Designing a minibinder against rat mitochondrial ribosome-recycling factor

A methionine stood out among the many charged and polar side chains along one helix of the target, rat mitochondrial ribosome-recycling factor. The binder was a 73-residue miniprotein built around two helices.

Target sequence: ATKKAKAKGKGQPQARVNINTALVEDIISLEEVDEDMKSVMEALKDNFNKTLNIRTAPGSLDHITVVTADGKLALNQIGQISMKSPQLILVNMASFPECTAAAIKAIRESGMNLNPEVEGTLIRVPIPKVTREHREMLVKLAKQNTNKAKENLRKVRTNAMNKLKKSKDKTSEDTIRLIEKQISQMADDTVAELDRHLAAKTKELLG

Starting binder: GLTEEEFERQMRELLREFQREMDEIEARLEAARDDDDDDDDDEIDALMDELMMLMNEFLFRMNQIYYQYYEGQ

That methionine, the target's Met137, lay one turn from Leu141, near a stretch running from Pro126 to Thr131. All structures and binding effects described here were predicted by computation, and none was measured. Each mutant of the binder was compared with the reference, the best design up to that point. The first reference was the starting binder, which could not be placed reliably on the target.

1. The binder with Glu26→Arg was predicted to bind less avidly than the reference. The substitution reversed a charge on the binder's first helix. Neither version settled into a trustworthy pose, so no contact could explain the decline, and Glu26 stayed.

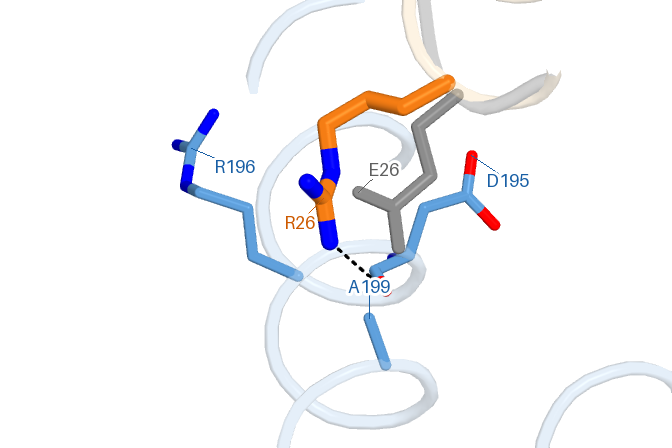
Glu26→Arg, with the old binder laid onto the new pose near target Asp195, Arg196 and Ala199; the old side chain is gray, the new one orange and target residues blue. The close-ups each come from a single predicted structure, whose polar contacts are dashed; a bond that most other predictions lack is treated as absent in the text.

2. The next substitution was Met22→Gln, and the predicted outcome was essentially no change. A hydrophobic side chain on the first helix became polar, but the binder's placement remained uncertain, so little could be learned about the position. Met22 was retained.

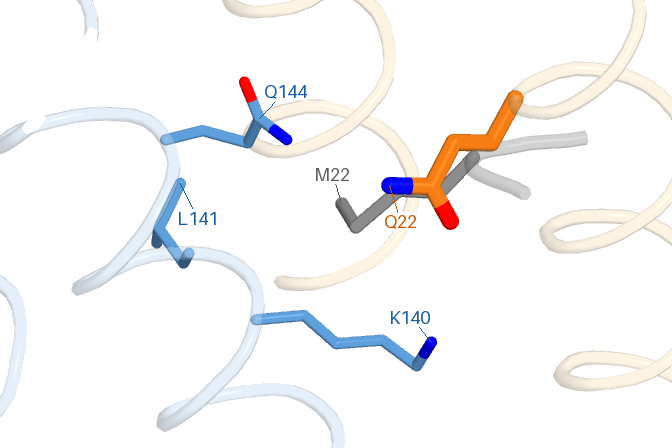
Met22→Gln, with target Lys140, Leu141 and Gln144.

3. The double mutant Gln19→Ser/Tyr67→Gln was a stronger predicted binder, and it became the reference. A credible pose now emerged. Ser19, on the first helix, grazed the target's Met137 and Lys140, while Gln67, on the second, made no consistent contact. A smaller residue at 19 may have let the helix approach the target, but neither substitution was tried alone, so the credit could not be assigned.

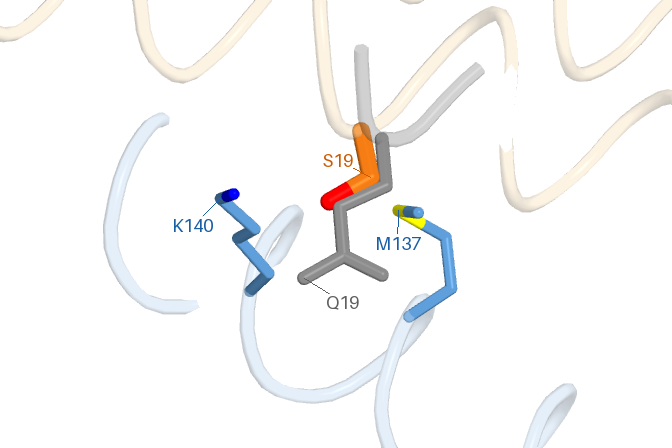
Gln19→Ser, with target Met137 and Lys140.

4. Given Arg33→Leu, predicted binding dropped. On the first helix, Arg33 had formed a salt bridge with the target's Glu151, although it also lay near the like charge of Arg154. With leucine the pose became unreliable. A hydrophobic side chain probably suited this charged patch poorly, and the arginine was kept.

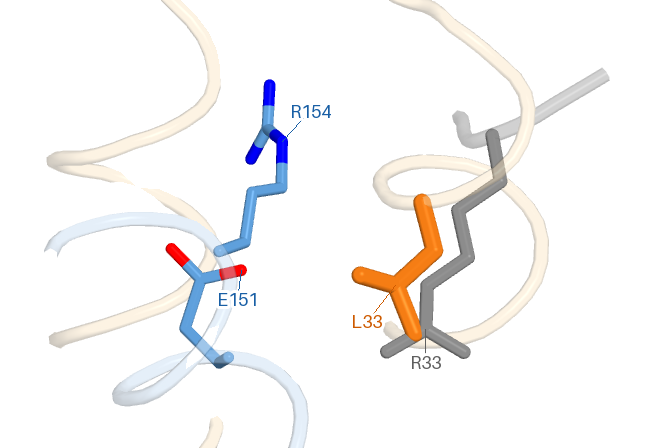
Arg33→Leu, with target Glu151 and Arg154.

5. Computed affinity after Ile44→Asn/Leu59→Tyr was reduced. Both positions lay on the second helix, where Ile44 had only brushed the target's Glu151 and Leu59 had rested against its Leu141. The mutant had no dependable pose and was dropped. Tyrosine may have crowded the leucine pairing, or asparagine may have weakened the helix; the two effects could not be separated.

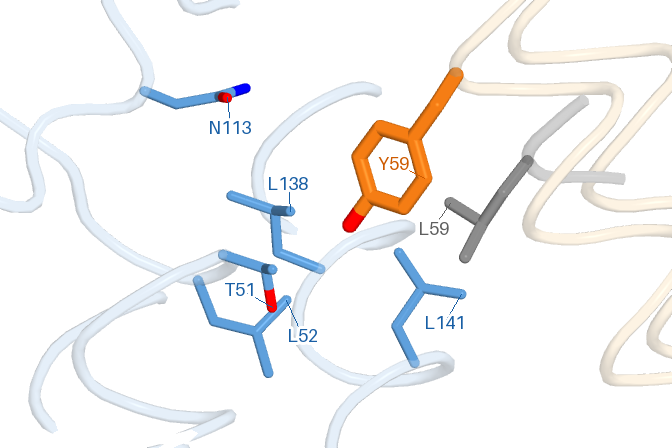
Leu59→Tyr, with target Thr51, Leu52, Asn113, Leu138 and Leu141.

6. The Ser19→Val mutant was expected to lose affinity. Valine leaned on the target's Lys140, where serine had lightly touched both Lys140 and Met137. Binder Arg12 gained contact with target Glu133, and binder Met62 with Met137, but binder Met22 came away from Leu141. The branched side chain may have shifted the first helix at the expense of that hydrophobic contact. Ser19 remained.

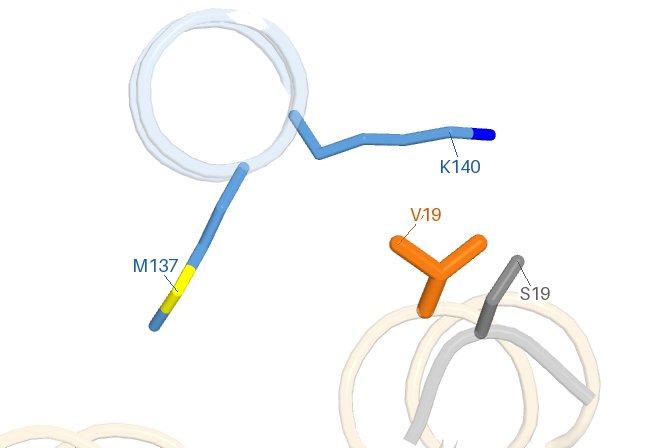
Ser19→Val, with target Met137 and Lys140.

7. With Leu15→Met, the binder was modelled as binding less avidly than the reference. Leu15, on the first helix, had nestled against the target's Glu133, His134 and Met137, and with methionine the pose became uncertain. Since both residues are hydrophobic, the compact, branched shape of leucine probably mattered. It was left in place.

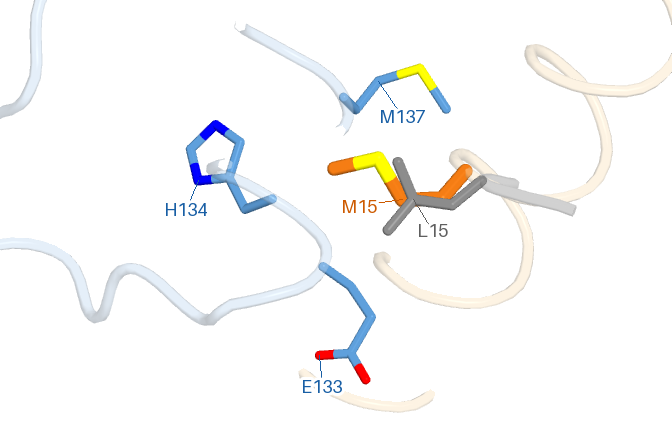
Leu15→Met, with target Glu133, His134 and Met137.

8. The substitution Glu26→Gln brought a decline in predicted binding. In the reference, Glu26 lay against the target's Gln144 and hydrogen-bonded to it, whereas the mutant could not be placed with confidence. Glutamine has the same reach and can also form hydrogen bonds, which suggested that the negative charge counted beside the target's Lys140. That reading also fitted the earlier decline with arginine, and Glu26 was kept.

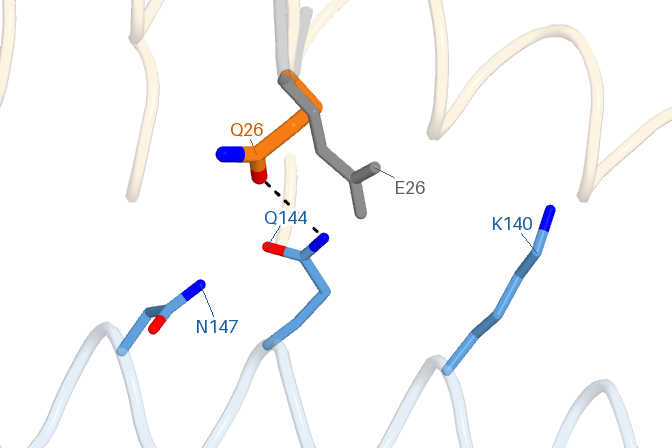
Glu26→Gln, with target Lys140, Gln144 and Asn147.

9. As a variant of the reference, Glu4→Asp/Glu26→Asp was a weaker predicted binder. Both first-helix side chains kept their charge but became shorter. Position 4 lost its faint contact with the target's Lys129, and Asp26 only skimmed Gln144, without the hydrogen bond. Reach plausibly mattered as well as charge, though either substitution could have caused the loss. Neither was adopted.

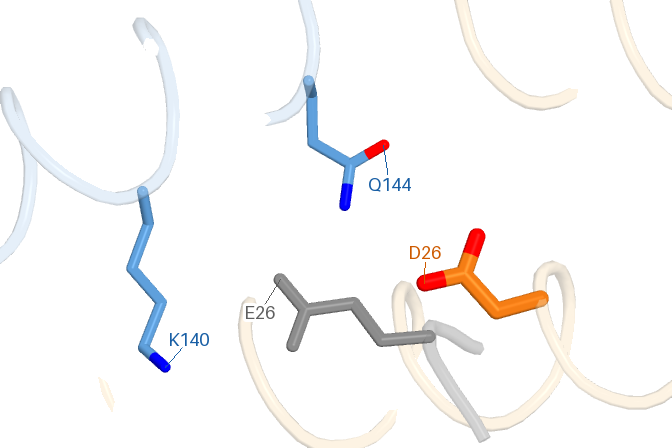
Glu26→Asp, with target Lys140 and Gln144.

10. Modelled binding rose with Tyr69→Trp. Near the end of the second helix, Tyr69 had made no lasting contact, but tryptophan lay across the target's Pro126, Ile127 and Pro128. Its larger ring probably reached a nonpolar surface that tyrosine had missed. Elsewhere, binder Glu4 gained a hydrogen bond to target Gln87, binder Tyr66 lost one to His134, and binder Tyr70 left Pro128. This mutant became the reference.

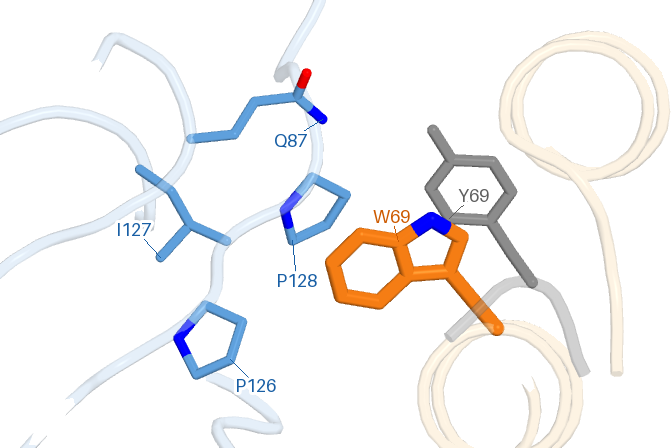
Tyr69→Trp, with target Gln87, Pro126, Ile127 and Pro128.

11. After Met48→Lys, predicted affinity was lower. Met48, on the second helix, had lain along the target's Asn147 and Lys148; lysine instead met Glu151 and formed a salt bridge. Meanwhile, binder Arg33 lost its own bridge to Glu151, binder Asp49 lost its bridge to Lys148, and binder Met22 parted from Lys140. The new ion pair seemed to cost more than it supplied, and Met48 stayed.

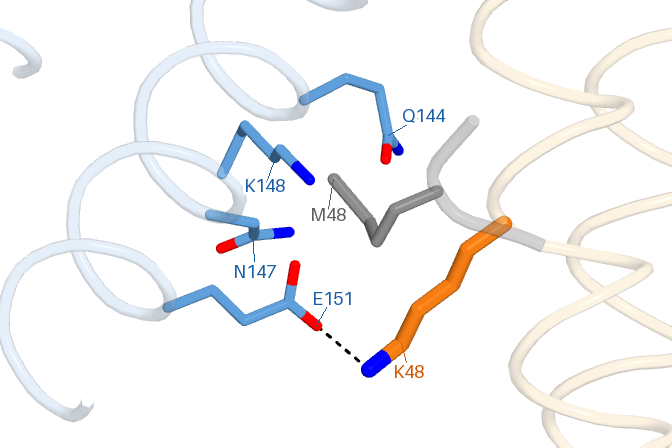
Met48→Lys, with target Gln144, Asn147, Lys148 and Glu151.

12. The Leu59→Arg mutant was predicted to give up affinity. Leucine had fitted against the target's Thr51 and Leu141, but arginine made only glancing contact with Thr51. Binder Phe18 gained contact with target Met137, while binder Asp49 lost its salt bridge to Lys148. A long, charged side chain was probably a poor partner for Leu141. Together with the tyrosine double mutant, this pointed to a compact hydrophobic residue at 59, and leucine was retained.

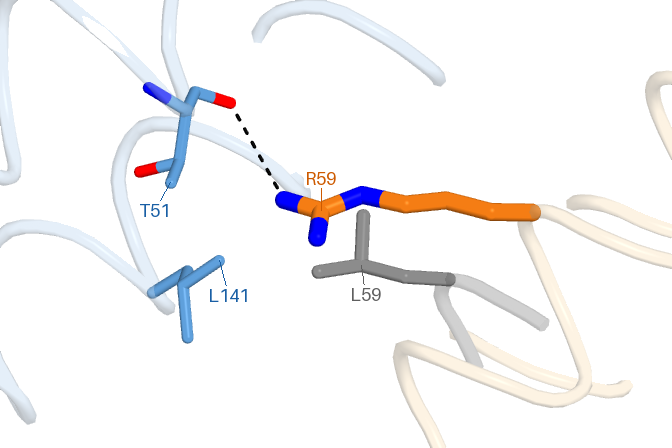
Leu59→Arg, with target Thr51 and Leu141.

13. The binder carrying Tyr70→Ala was expected to bind more avidly, and it became the reference. At the end of the second helix, Tyr70 had hydrogen-bonded to the backbone of the target's Asn113 and Pro126 and pressed against Leu114, Asn115 and Pro126. Alanine touched only Asn113, and the salt bridge from binder Arg33 to target Glu151 also disappeared. These contacts did not explain the gain. Possibly a second large ring beside Trp69 had been awkward to accommodate.

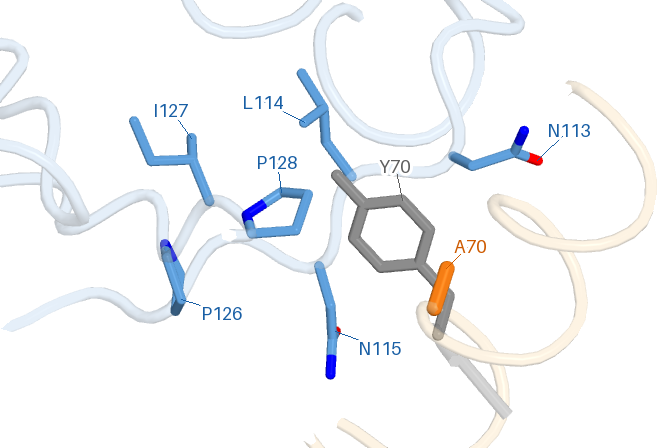
Tyr70→Ala, with target Asn113, Leu114, Asn115, Pro126, Ile127 and Pro128.

14. The binder then received Leu15→Arg, and the outcome was a steep decline in predicted binding. Leucine had still been seated against the target's Glu133, His134 and Met137, and with arginine no reliable pose remained. Burying a charge there was probably costly, even with Glu133 close by. As with methionine, a longer, flexible side chain did not replace Leu15, which stayed.

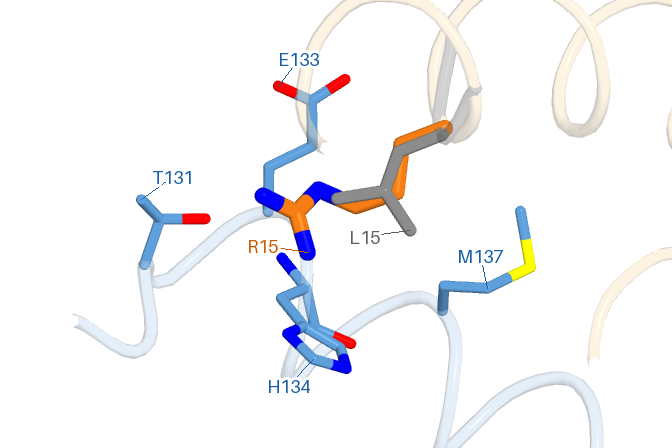
Leu15→Arg, with the mutant laid onto the earlier design's pose beside target Thr131, Glu133, His134 and Met137.

15. The Asp45→His mutant was computed to be about as effective a binder as the reference. Asp45, on the second helix, had sat near the like charge of the target's Glu151. Histidine rested against that glutamate and hydrogen-bonded to it, and binder Tyr66 gained contact with target Asn113. The apparently better pairing brought no clear benefit, so it was not carried forward.

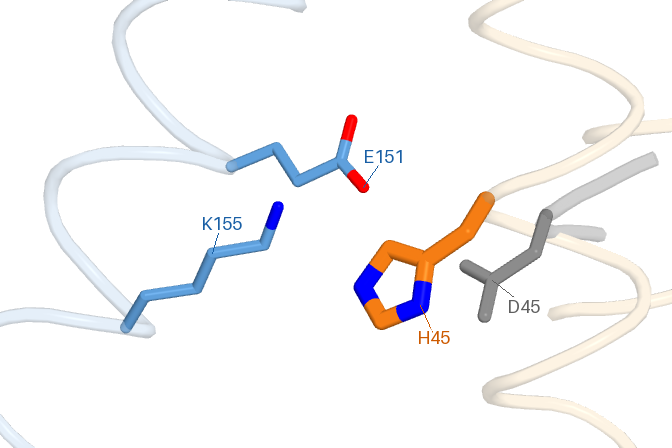
Asp45→His, with target Glu151 and Lys155.

16. With Asp45→Glu, predicted binding stayed roughly level. The longer acid traded proximity to the target's Glu151 for a salt bridge with Lys155, while binder Arg33 came near the like charge of target Arg154. Aspartate, histidine and glutamate thus served about equally, perhaps because polar contacts at the rim of an interface compete with water. Asp45 remained.

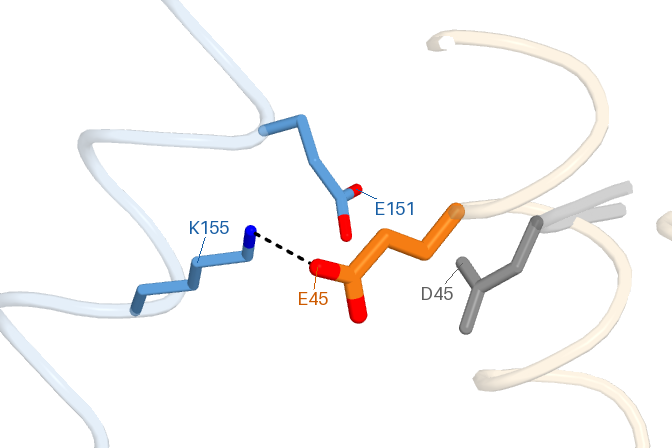
Asp45→Glu, with target Glu151 and Lys155.

17. Modelled affinity after Met55→Gln was improved. In the middle of the second helix, Met55 had lain against the target's Leu141 and Gln144. Glutamine preserved the Leu141 contact and hydrogen-bonded to Gln144 and Asn145, while binder Tyr66 gained contact with target Asn113. An amide of similar length apparently suited this boundary between nonpolar and polar surface. The mutant became the reference.

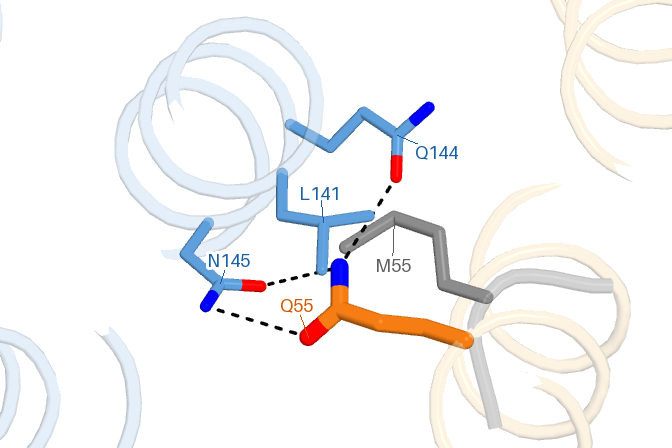
Met55→Gln, with target Leu141, Gln144 and Asn145.

18. The Glu8→Arg mutant was predicted to lose a great deal of affinity. Early in the first helix, Glu8 had formed a salt bridge with the target's Lys129, and after the charge reversal the pose could no longer be trusted. Attraction had presumably turned into repulsion. Glu8 was kept.

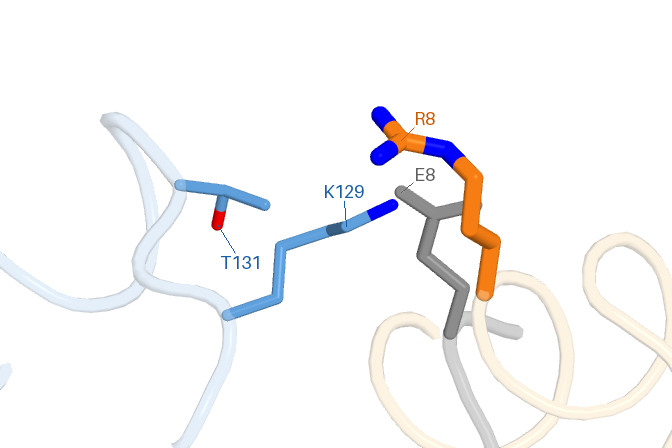
Glu8→Arg, with target Lys129 and Thr131.

The best design overall was mutant 17, which carried Gln19→Ser/Met55→Gln/Tyr67→Gln/Tyr69→Trp/Tyr70→Ala. It was predicted to bind far better than the starting binder, and its interface was modelled with confidence.

Final binder: GLTEEEFERQMRELLREFSREMDEIEARLEAARDDDDDDDDDEIDALMDELMMLQNEFLFRMNQIYQQWAEGQ

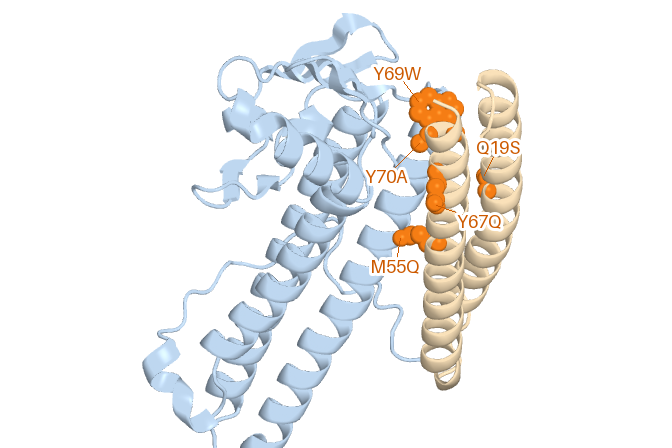
The final complex, with the target pale blue, the binder pale orange and the side chains that differ from the start as orange spheres.

The predictions favored a hydrophobic core over the target's His134, Met137 and Leu141, supplied in the final model by binder Leu15, Met22, Phe58, Leu59 and Met62. Leucine was preferred among the residues tried at 15 and 59. The target's Pro126 to Pro128 stretch favored the large ring of binder Trp69, with Phe7 and Tyr66 also reaching Pro128. Where the core met the target's Gln144 and Asn145, glutamine at binder position 55 was favored over methionine.

Around the core, the predictions favored acids facing the target's lysines. Binder Glu8 paired with Lys129, Asp23 and Glu26 with Lys140, and Asp49 with Lys148; of these, only positions 8 and 26 were tested. Glu26, which also bonded to target Gln144, appeared to need both its charge and its length. Small residues did best at binder positions 19 and 70, and position 45 tolerated every residue tried.

The changes to avoid, according to the predictions, were above all arginine at binder positions 8 and 15, followed by positive charge at 26, 48 or 59, valine at 19 and leucine at 33. Added contacts alone were a poor guide: a new salt bridge at 48 accompanied weaker predicted binding, while removing the well-connected Tyr70 strengthened it.